Q: The site on this DUF4189 domain-containing protein from Cardiobacterium hominis mixes strands with proline-rich loops, and aromatic side chains with polar and acidic ones. How does a 74-residue minibinder grip such a surface?

The target: MKKTFLTFLTLASGTAIACPGQFDPASGTCTFQGNNGELVQYQEAPPQGYGSSAYQEPPPPQIQYYEVGYAAIAVNDSNSNLHWTVNANSPEEARKEVLASCQQKDGAGAACTVVFGTHEEYFSVTQGQKDGRTTFFFADGTLSFERSMADCQAAGMSDCEDVVIEGQPRRFL

The starting binder: MEIVRAVEIRIYLPKTGITYIYLALKDRDGNIYTYEIAVERRGKLRRKLNPRPGDVREENAEELRDLIEWIFSR

Folding the sequences together gives this model.
């Protein structure tokens, strides 16, 4: 049996707006919650606008895919300075680039350590304080912003602050 | 192709915080074309360039198909 958003049909008329949830007549939008907690909204639109517009113009043989490169983060262990790079062609290149950046900016011989690497489009770092020590929390992926902050707060840190929020450039194929 | 029905559908997934924005079109022959036209995350909207019909994320595919069929059956 398929899972369904729909619990009943309206009996009022053949022209009734079909909405399994809450209908807003001012906007024409139906809103309901899916079985997995999704929030679903839909709105019918006049079909006339799509017979001649960009959605009907698609060059079907052309699909716009993209990829992202590799990113890495280094810390200078002496001062907790963060350095990062994006858009490298391999994890090894990302590591090499970020260490070079750390040494260039903080000085040759700086105690630079690679502390994070990712192939995800997004990543973030939250810093927090405990017992006078700075601690960093890293996350990548579409939830990186929320996860790095949540991890900082769950660790009982004071002064959790987002210090890096990054998106990698898209490489369209 | 002559389009006779059109619906815009937004699906917010609380687990990921992502909203997927779809356009479904029905032509006079009953063919249905579904496009993922944009994705929104934390207030940042990313529009797909040249969306192709049927380009639907797997995690949304079954529920979206069922919803579109139900809407267009009305």
């Amino acid at each position: 049996m398929k899972k369904t958003f729909l619990t009943f049909l309206t009996l009022a008329s053949g022209t009734a707006i079909a909405c399994p949830g809450q209908f807003d007549p001012a906007s024409g939008t139906c809103t309901f919650q899916g079985n997995n907690g999704e929030l679903v909204q839909y709105q019918e639109a006049p079909p006339q606008g799509y017979g001649s517009s960009a959605y009907q113009e698609p060059p079907p043989p052309q699909i716009q895919y993209y990829e992202v490169g590799y990113a890495a983060i280094a810390v200078n262990d002496s001062n907790s300075n963060l350095h990062w790079t994006v858009n490298a062609n391999s994890p090894e290149e990302a590591r090499k680039e970020v260490l070079a950046s750390c040494q260039q900016k903080d000085g040759a011989g700086a105690a630079c350590t690679v502390v994070f690497g990712t192939h995800e489009e997004y990543f973030s770092v939250t810093q927090g304080q405990k017992d006078g020590r700075t601690t960093f929390f890293f996350a990548d992926g579409t939830l990186s912003f929320e996860r790095s902050m949540a991890d900082c707060q769950a660790a009982g840190m004071s002064d959790c602050e987002d210090v890096v929020i990054e998106g990698q450039p898209r490489r369209f194929l | 192709m002559e389009i006779v029905r059109a619906v815009e559908i937004r699906i917010y997934l609380p687990k990921t915080g992502i909203t997927y924005i779809y356009l479904a079109l029905k032509d006079r022959d009953g063919n249905i074309y579904t496009y993922e036209i944009a994705v929104e995350r934390r207030g940042k909207l990313r529009r797909k360039l040249n969306p192709r019909p049927g380009d639907v994320r797997e995690e949304n595919a079954e529920e979206l198909r069922d919803l579109i069929e139900w809407i267009f059956s009305r």

A: Any buried polar group needs a partner, and nonpolar surfaces must fit together. All structures and binding outcomes here are computed, not measured. Each step edits the parent, the best binder so far.

Q: The start has no reliably modelled pose, so its R10 and L23, on strands 1 and 2, have no assignable contacts. Is R10W/L23R likely to make it stickier?

A: Yes, likely stickier, and this becomes the parent. W10 forms a backbone hydrogen bond with target Q41 and lies against Q41, Y42 and Q43, while binder R23 meets target Y50. The broad indole may support strand pairing, though neither edit is tested alone.

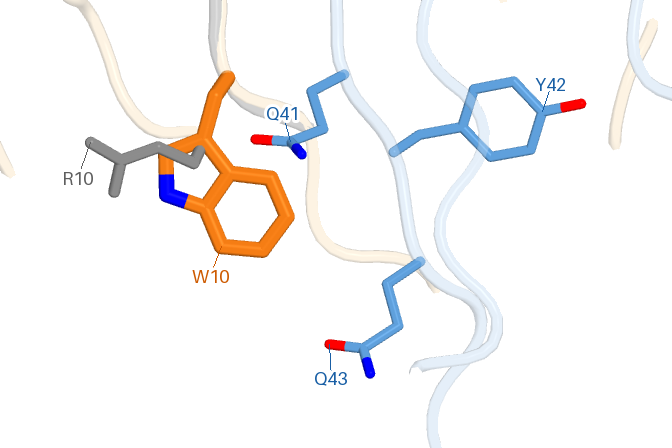
R10W by target Q41, Y42 and Q43, with the old binder overlaid on the new pose, the old side chain gray, the new orange and target residues blue. Each close-up shows one of several predicted models, with close polar atoms joined by dashes; the text goes by what most predictions agree on, which may be fewer bonds.

Q: On binder strand 1, V7 rests against target Y42 and E44. Does V7I tighten or loosen the modelled complex?

A: Neither appreciably, so the parent stays. I7 keeps only the E44 contact. Both side chains are β-branched and suit a strand, and the extra carbon apparently adds little.

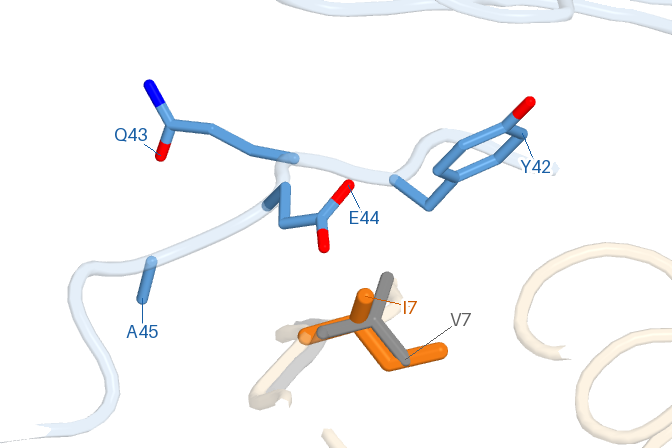
V7I beside target Y42, Q43, E44 and A45.

Q: The binder's terminal M1 grazes target G51, S52 and Y55, and its R23 touches Y50. How would M1T/R23F fare against the parent?

A: Likely far worse, with no dependable pose. Phenylalanine lacks arginine's charge and hydrogen-bond donors, which may matter, but M1T could contribute.

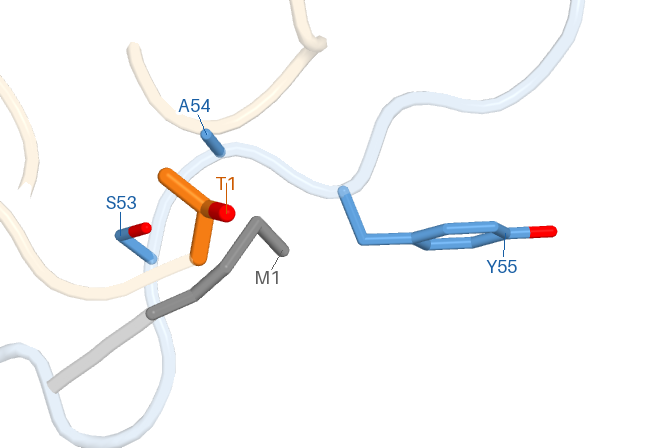
M1T, overlaid on the parent's pose, near target S53, A54 and Y55.

Q: On binder strand 4, R47 pairs with target Y66 and forms a salt bridge with E120. In the binder's helix, E63 hydrogen-bonds to the backbone of target N35, near the like-charged E38, and I71 touches target Y42. Should I expect R47W/E63H/I71T to leave binding intact?

A: Expect a change for the worse, and an uncertain pose. Losing a salt bridge or making a nonpolar contact more polar could each be costly; the effects cannot be separated.

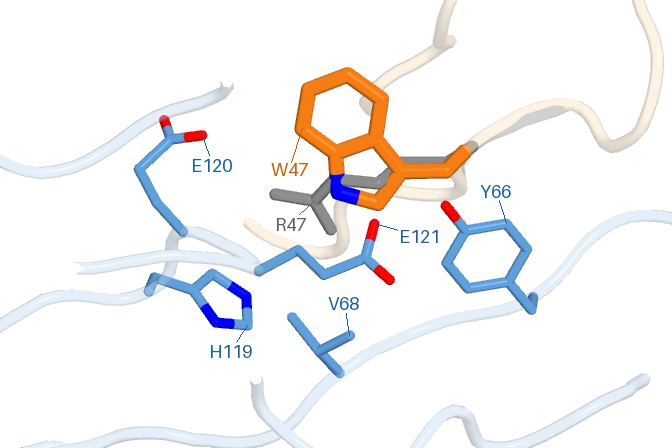
R47W, overlaid on the parent's pose, near target Y66, V68, H119, E120 and E121.

Q: Binder R46, on strand 4, contacts target Y65 and L173 and pairs its charge with E67. The terminal R74 touches target A18. Summarise the consequence of R46L/R74L.

A: Reduced predicted binding, without a trustworthy pose. Both leucines remove positive charge, plausibly a drawback near acidic target residues.

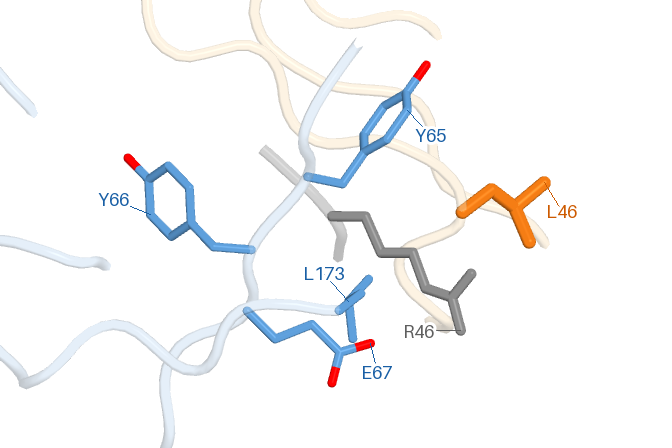
R46L, overlaid on the parent's pose, near target Y65, Y66, E67 and L173.

Q: On binder strand 3, Y35 just brushes target A54, while the helix's I71 sits against target Y42. Is Y35A/I71Y likely to make the binder stickier?

A: No, likely much less sticky, and the pose becomes unreliable. Both variants replacing I71 lose ground, suggesting that isoleucine fits there, but each carries other edits. Alanine could also weaken the binder's own sheet.

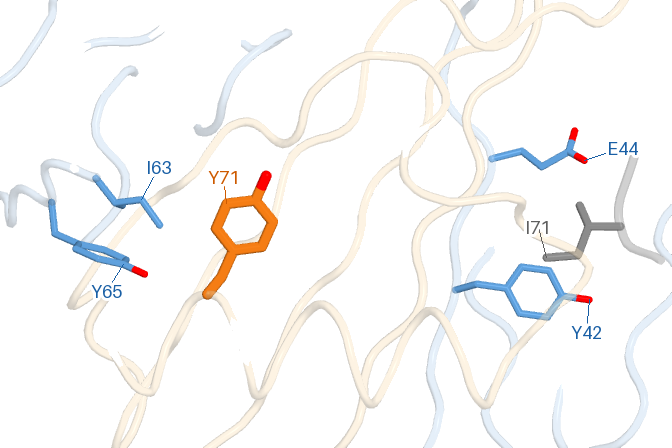
I71Y, overlaid on the parent's pose, near target Y42, E44, I63 and Y65.

Q: Binder V7 touches target Y42 and E44, Y12 on the same strand lies against target L39 and pairs with its backbone, and L25 on strand 2 touches target Y50. What does V7I/Y12R/L25E do to the modelled complex?

A: It tightens it, giving a new parent with a shifted pose. I7 contacts target Q43 and E44, R12 keeps the L39 backbone bond, and E25 has no lasting contact. Binder R23 leaves target Y50 to hydrogen-bond with the P46 backbone, and binder E8 gains target A45. Since V7I alone was neutral, the other edits or the combination probably matter.

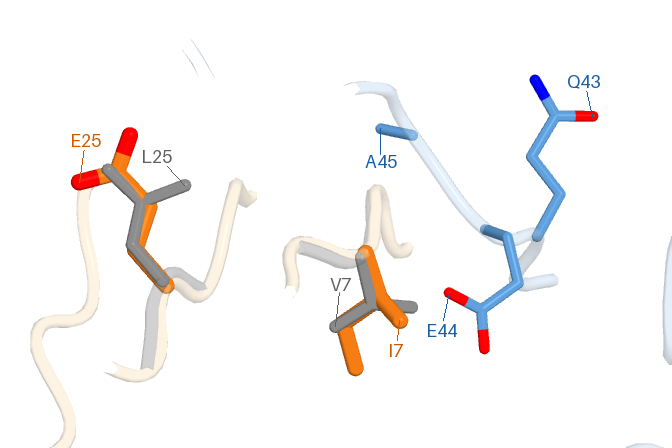
V7I and L25E with target Q43, E44 and A45, the old binder overlaid on the new pose.

Q: Binder N50, in a loop, makes no consistent target contact. How would N50Y compare with the parent?

A: Likely far worse. The tyrosine reaches target P60 and the pose shifts. Aromatic rings often suit prolines, so the contacts do not explain the loss.

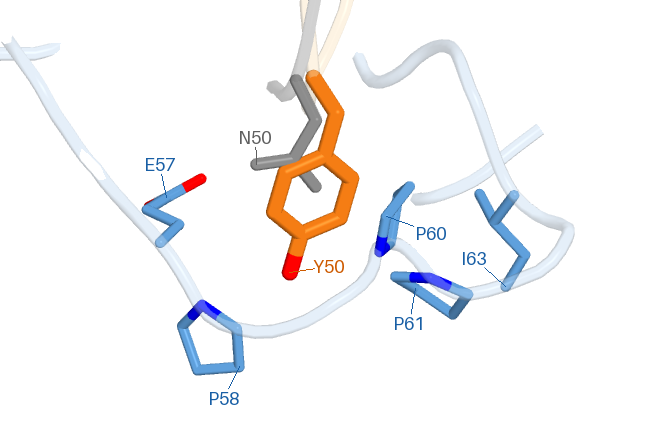
N50Y near target E57, P58, P60, P61 and I63, the old binder overlaid on the new pose.

Q: Binder R23 hydrogen-bonds to the backbone of target P46. Should I expect R23N to change binding?

A: Yes, expect a large change for the worse. N23 touches target Y50 instead, and the shifted binder loses its contacts with target A45 and G34. Arginine probably combines the reach and donors this loop needs: asparagine is too short, and the earlier phenylalanine cannot donate.

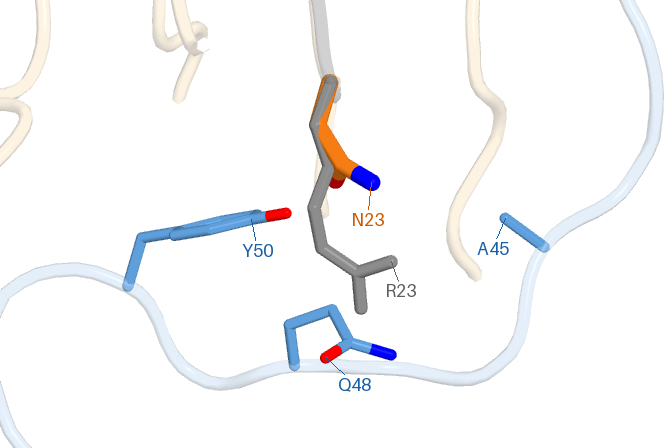
R23N near target A45, Q48 and Y50, the old binder overlaid on the new pose.

Q: In the binder's loops, I3 rests on target P47 and R57 has no regular partner. Summarise the effect of I3W/R57Y.

A: Reduced predicted binding, in a different pose. W3 meets target A45 and G49, while Y57 remains unengaged. Tryptophan may be too bulky beside P47, though it is not tested alone.

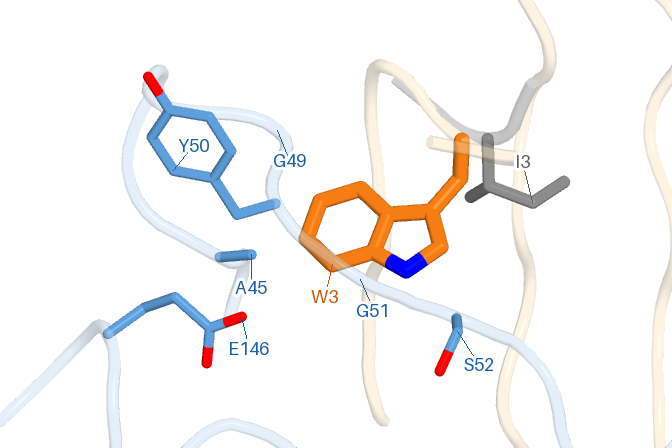
I3W near target A45, G49, Y50, G51, S52 and E146, the old binder overlaid on the new pose.

Q: Binder K44, on strand 4, has no stable target contact, and L67 in the helix nestles against target F32 and Y42. Is K44Y/L67A likely to be stickier?

A: No, likely far less sticky, with no credible pose. Alanine would leave a gap against those rings, a plausible cause, although K44Y may share responsibility.

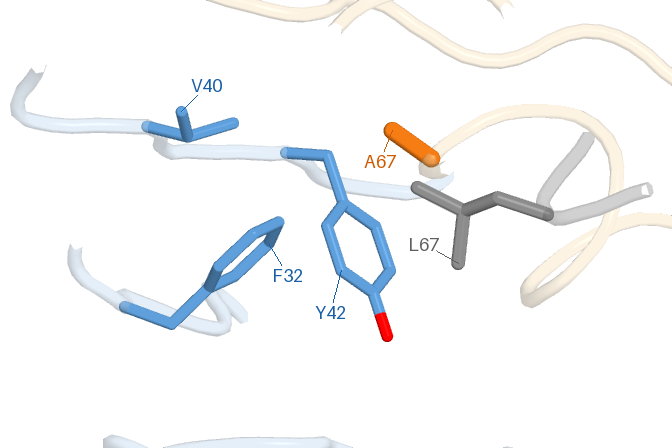
L67A beside target F32, V40 and Y42.

Q: Binder P14, in the loop after strand 1, lies against target G37. Does P14D tighten or loosen the modelled complex?

A: It loosens it. The pose shifts, and D14 only skims G37. Aspartate gives up proline's rigidity and brings negative charge toward target E38; either might hurt.

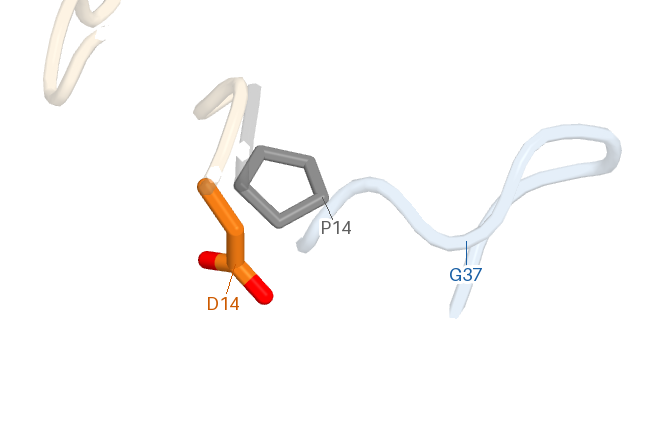
P14D beside target G37, the old binder overlaid on the new pose.

Q: Binder E8 pairs with the backbone of target Q43 and touches A45. Binder W10 pairs with target Q41 and covers Q41 through Y42 to Q43. How would E8Y/W10Q fare?

A: Likely far worse than the parent, with the pose in doubt. Glutamine offers much less surface than tryptophan, though tyrosine could also crowd the paired strands.

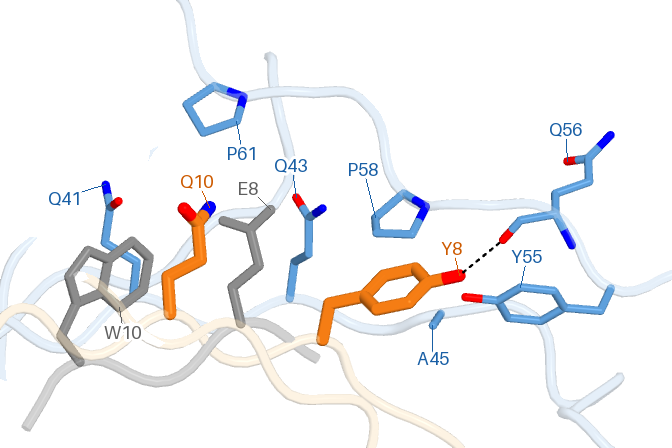
E8Y and W10Q near target Q41, Q43, A45, Y55, Q56, P58 and P61.

Q: Take that same binder E8, bonded to target Q43 and touching A45. Should I expect E8T to leave binding intact?

A: Expect a change for the better, and it becomes the parent. T8 keeps the backbone bond without touching A45. Binder W10 now reaches target P60, binder R12 hydrogen-bonds to target Q41, and binder I3 to target Q48. Small, uncharged and strand-favoring, threonine may let the chains settle together.

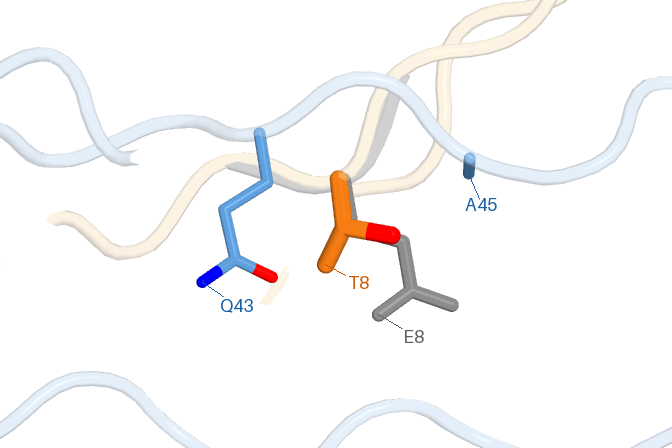
E8T beside target Q43 and A45, the old binder overlaid on the new pose.

Q: Binder I3 touches target P47 and bonds through its backbone to Q48. Binder Y35 and the helix's E69 have no persistent target contacts. Summarise the consequence of I3V/Y35F/E69R.

A: Enhanced predicted binding, so these edits are kept. V3 preserves both interactions, while F35 and R69 stay unengaged, leaving the gain unexplained by their contacts.

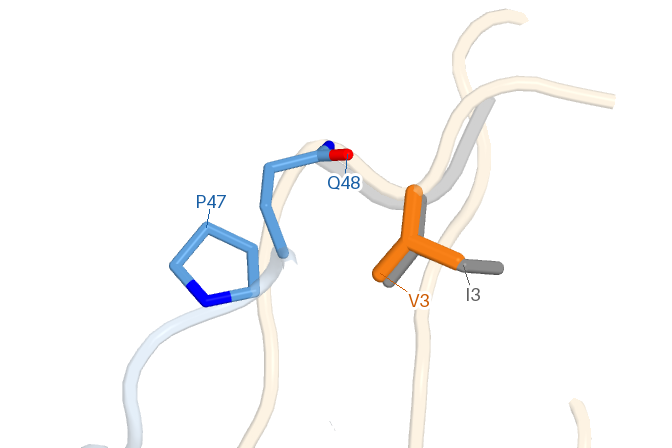
I3V beside target P47 and Q48.

Q: Which design is best overall?

A: That one, carrying I3V/V7I/E8T/R10W/Y12R/L23R/L25E/Y35F/E69R. It has a confidently modelled interface and is predicted to bind far better than the start.

Its sequence: MEVVRAITIWIRLPKTGITYIYRAEKDRDGNIYTFEIAVERRGKLRRKLNPRPGDVREENAEELRDLIRWIFSR

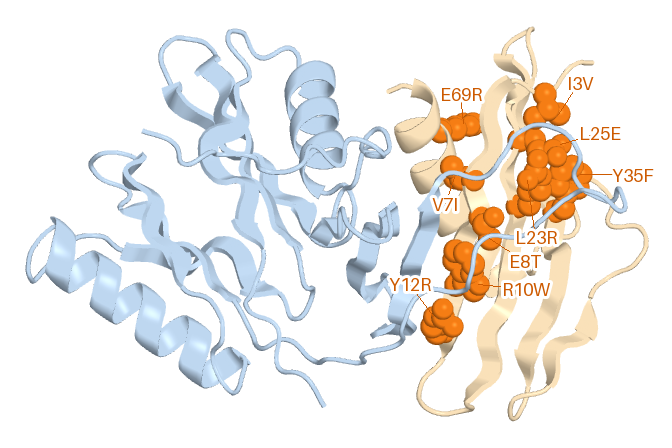
The final complex, with the target pale blue, the binder pale orange and side chains differing from the start as orange spheres.

Q: What does this target want from a binder?

A: The predictions favor a strand whose positions 6, 8, 10 and 12 pair with the backbone of target A45, Q43, Q41 and L39. Along it they favor small threonine at 8, a broad aromatic at 10 reaching target P60 and P61, and arginine at 12, followed by proline at 14. Position 23 suits a long donor for the backbone of target P46 and P47, and position 3 a modest aliphatic residue.

On the helix, nonpolar L67, W70 and I71 cover a target patch including P20, F32, Y42 and F145. Binder R5, R47 and R74 add salt bridges to target E44, E57 and E146. Several of these preferences rest on combined edits or modelled contacts alone.

The clearest things to avoid, by prediction, are asparagine at 23, aspartate at 14 and tyrosine at 50. More tentatively, avoid shrinking W10 or L67, replacing I71, or adding bulk at 3.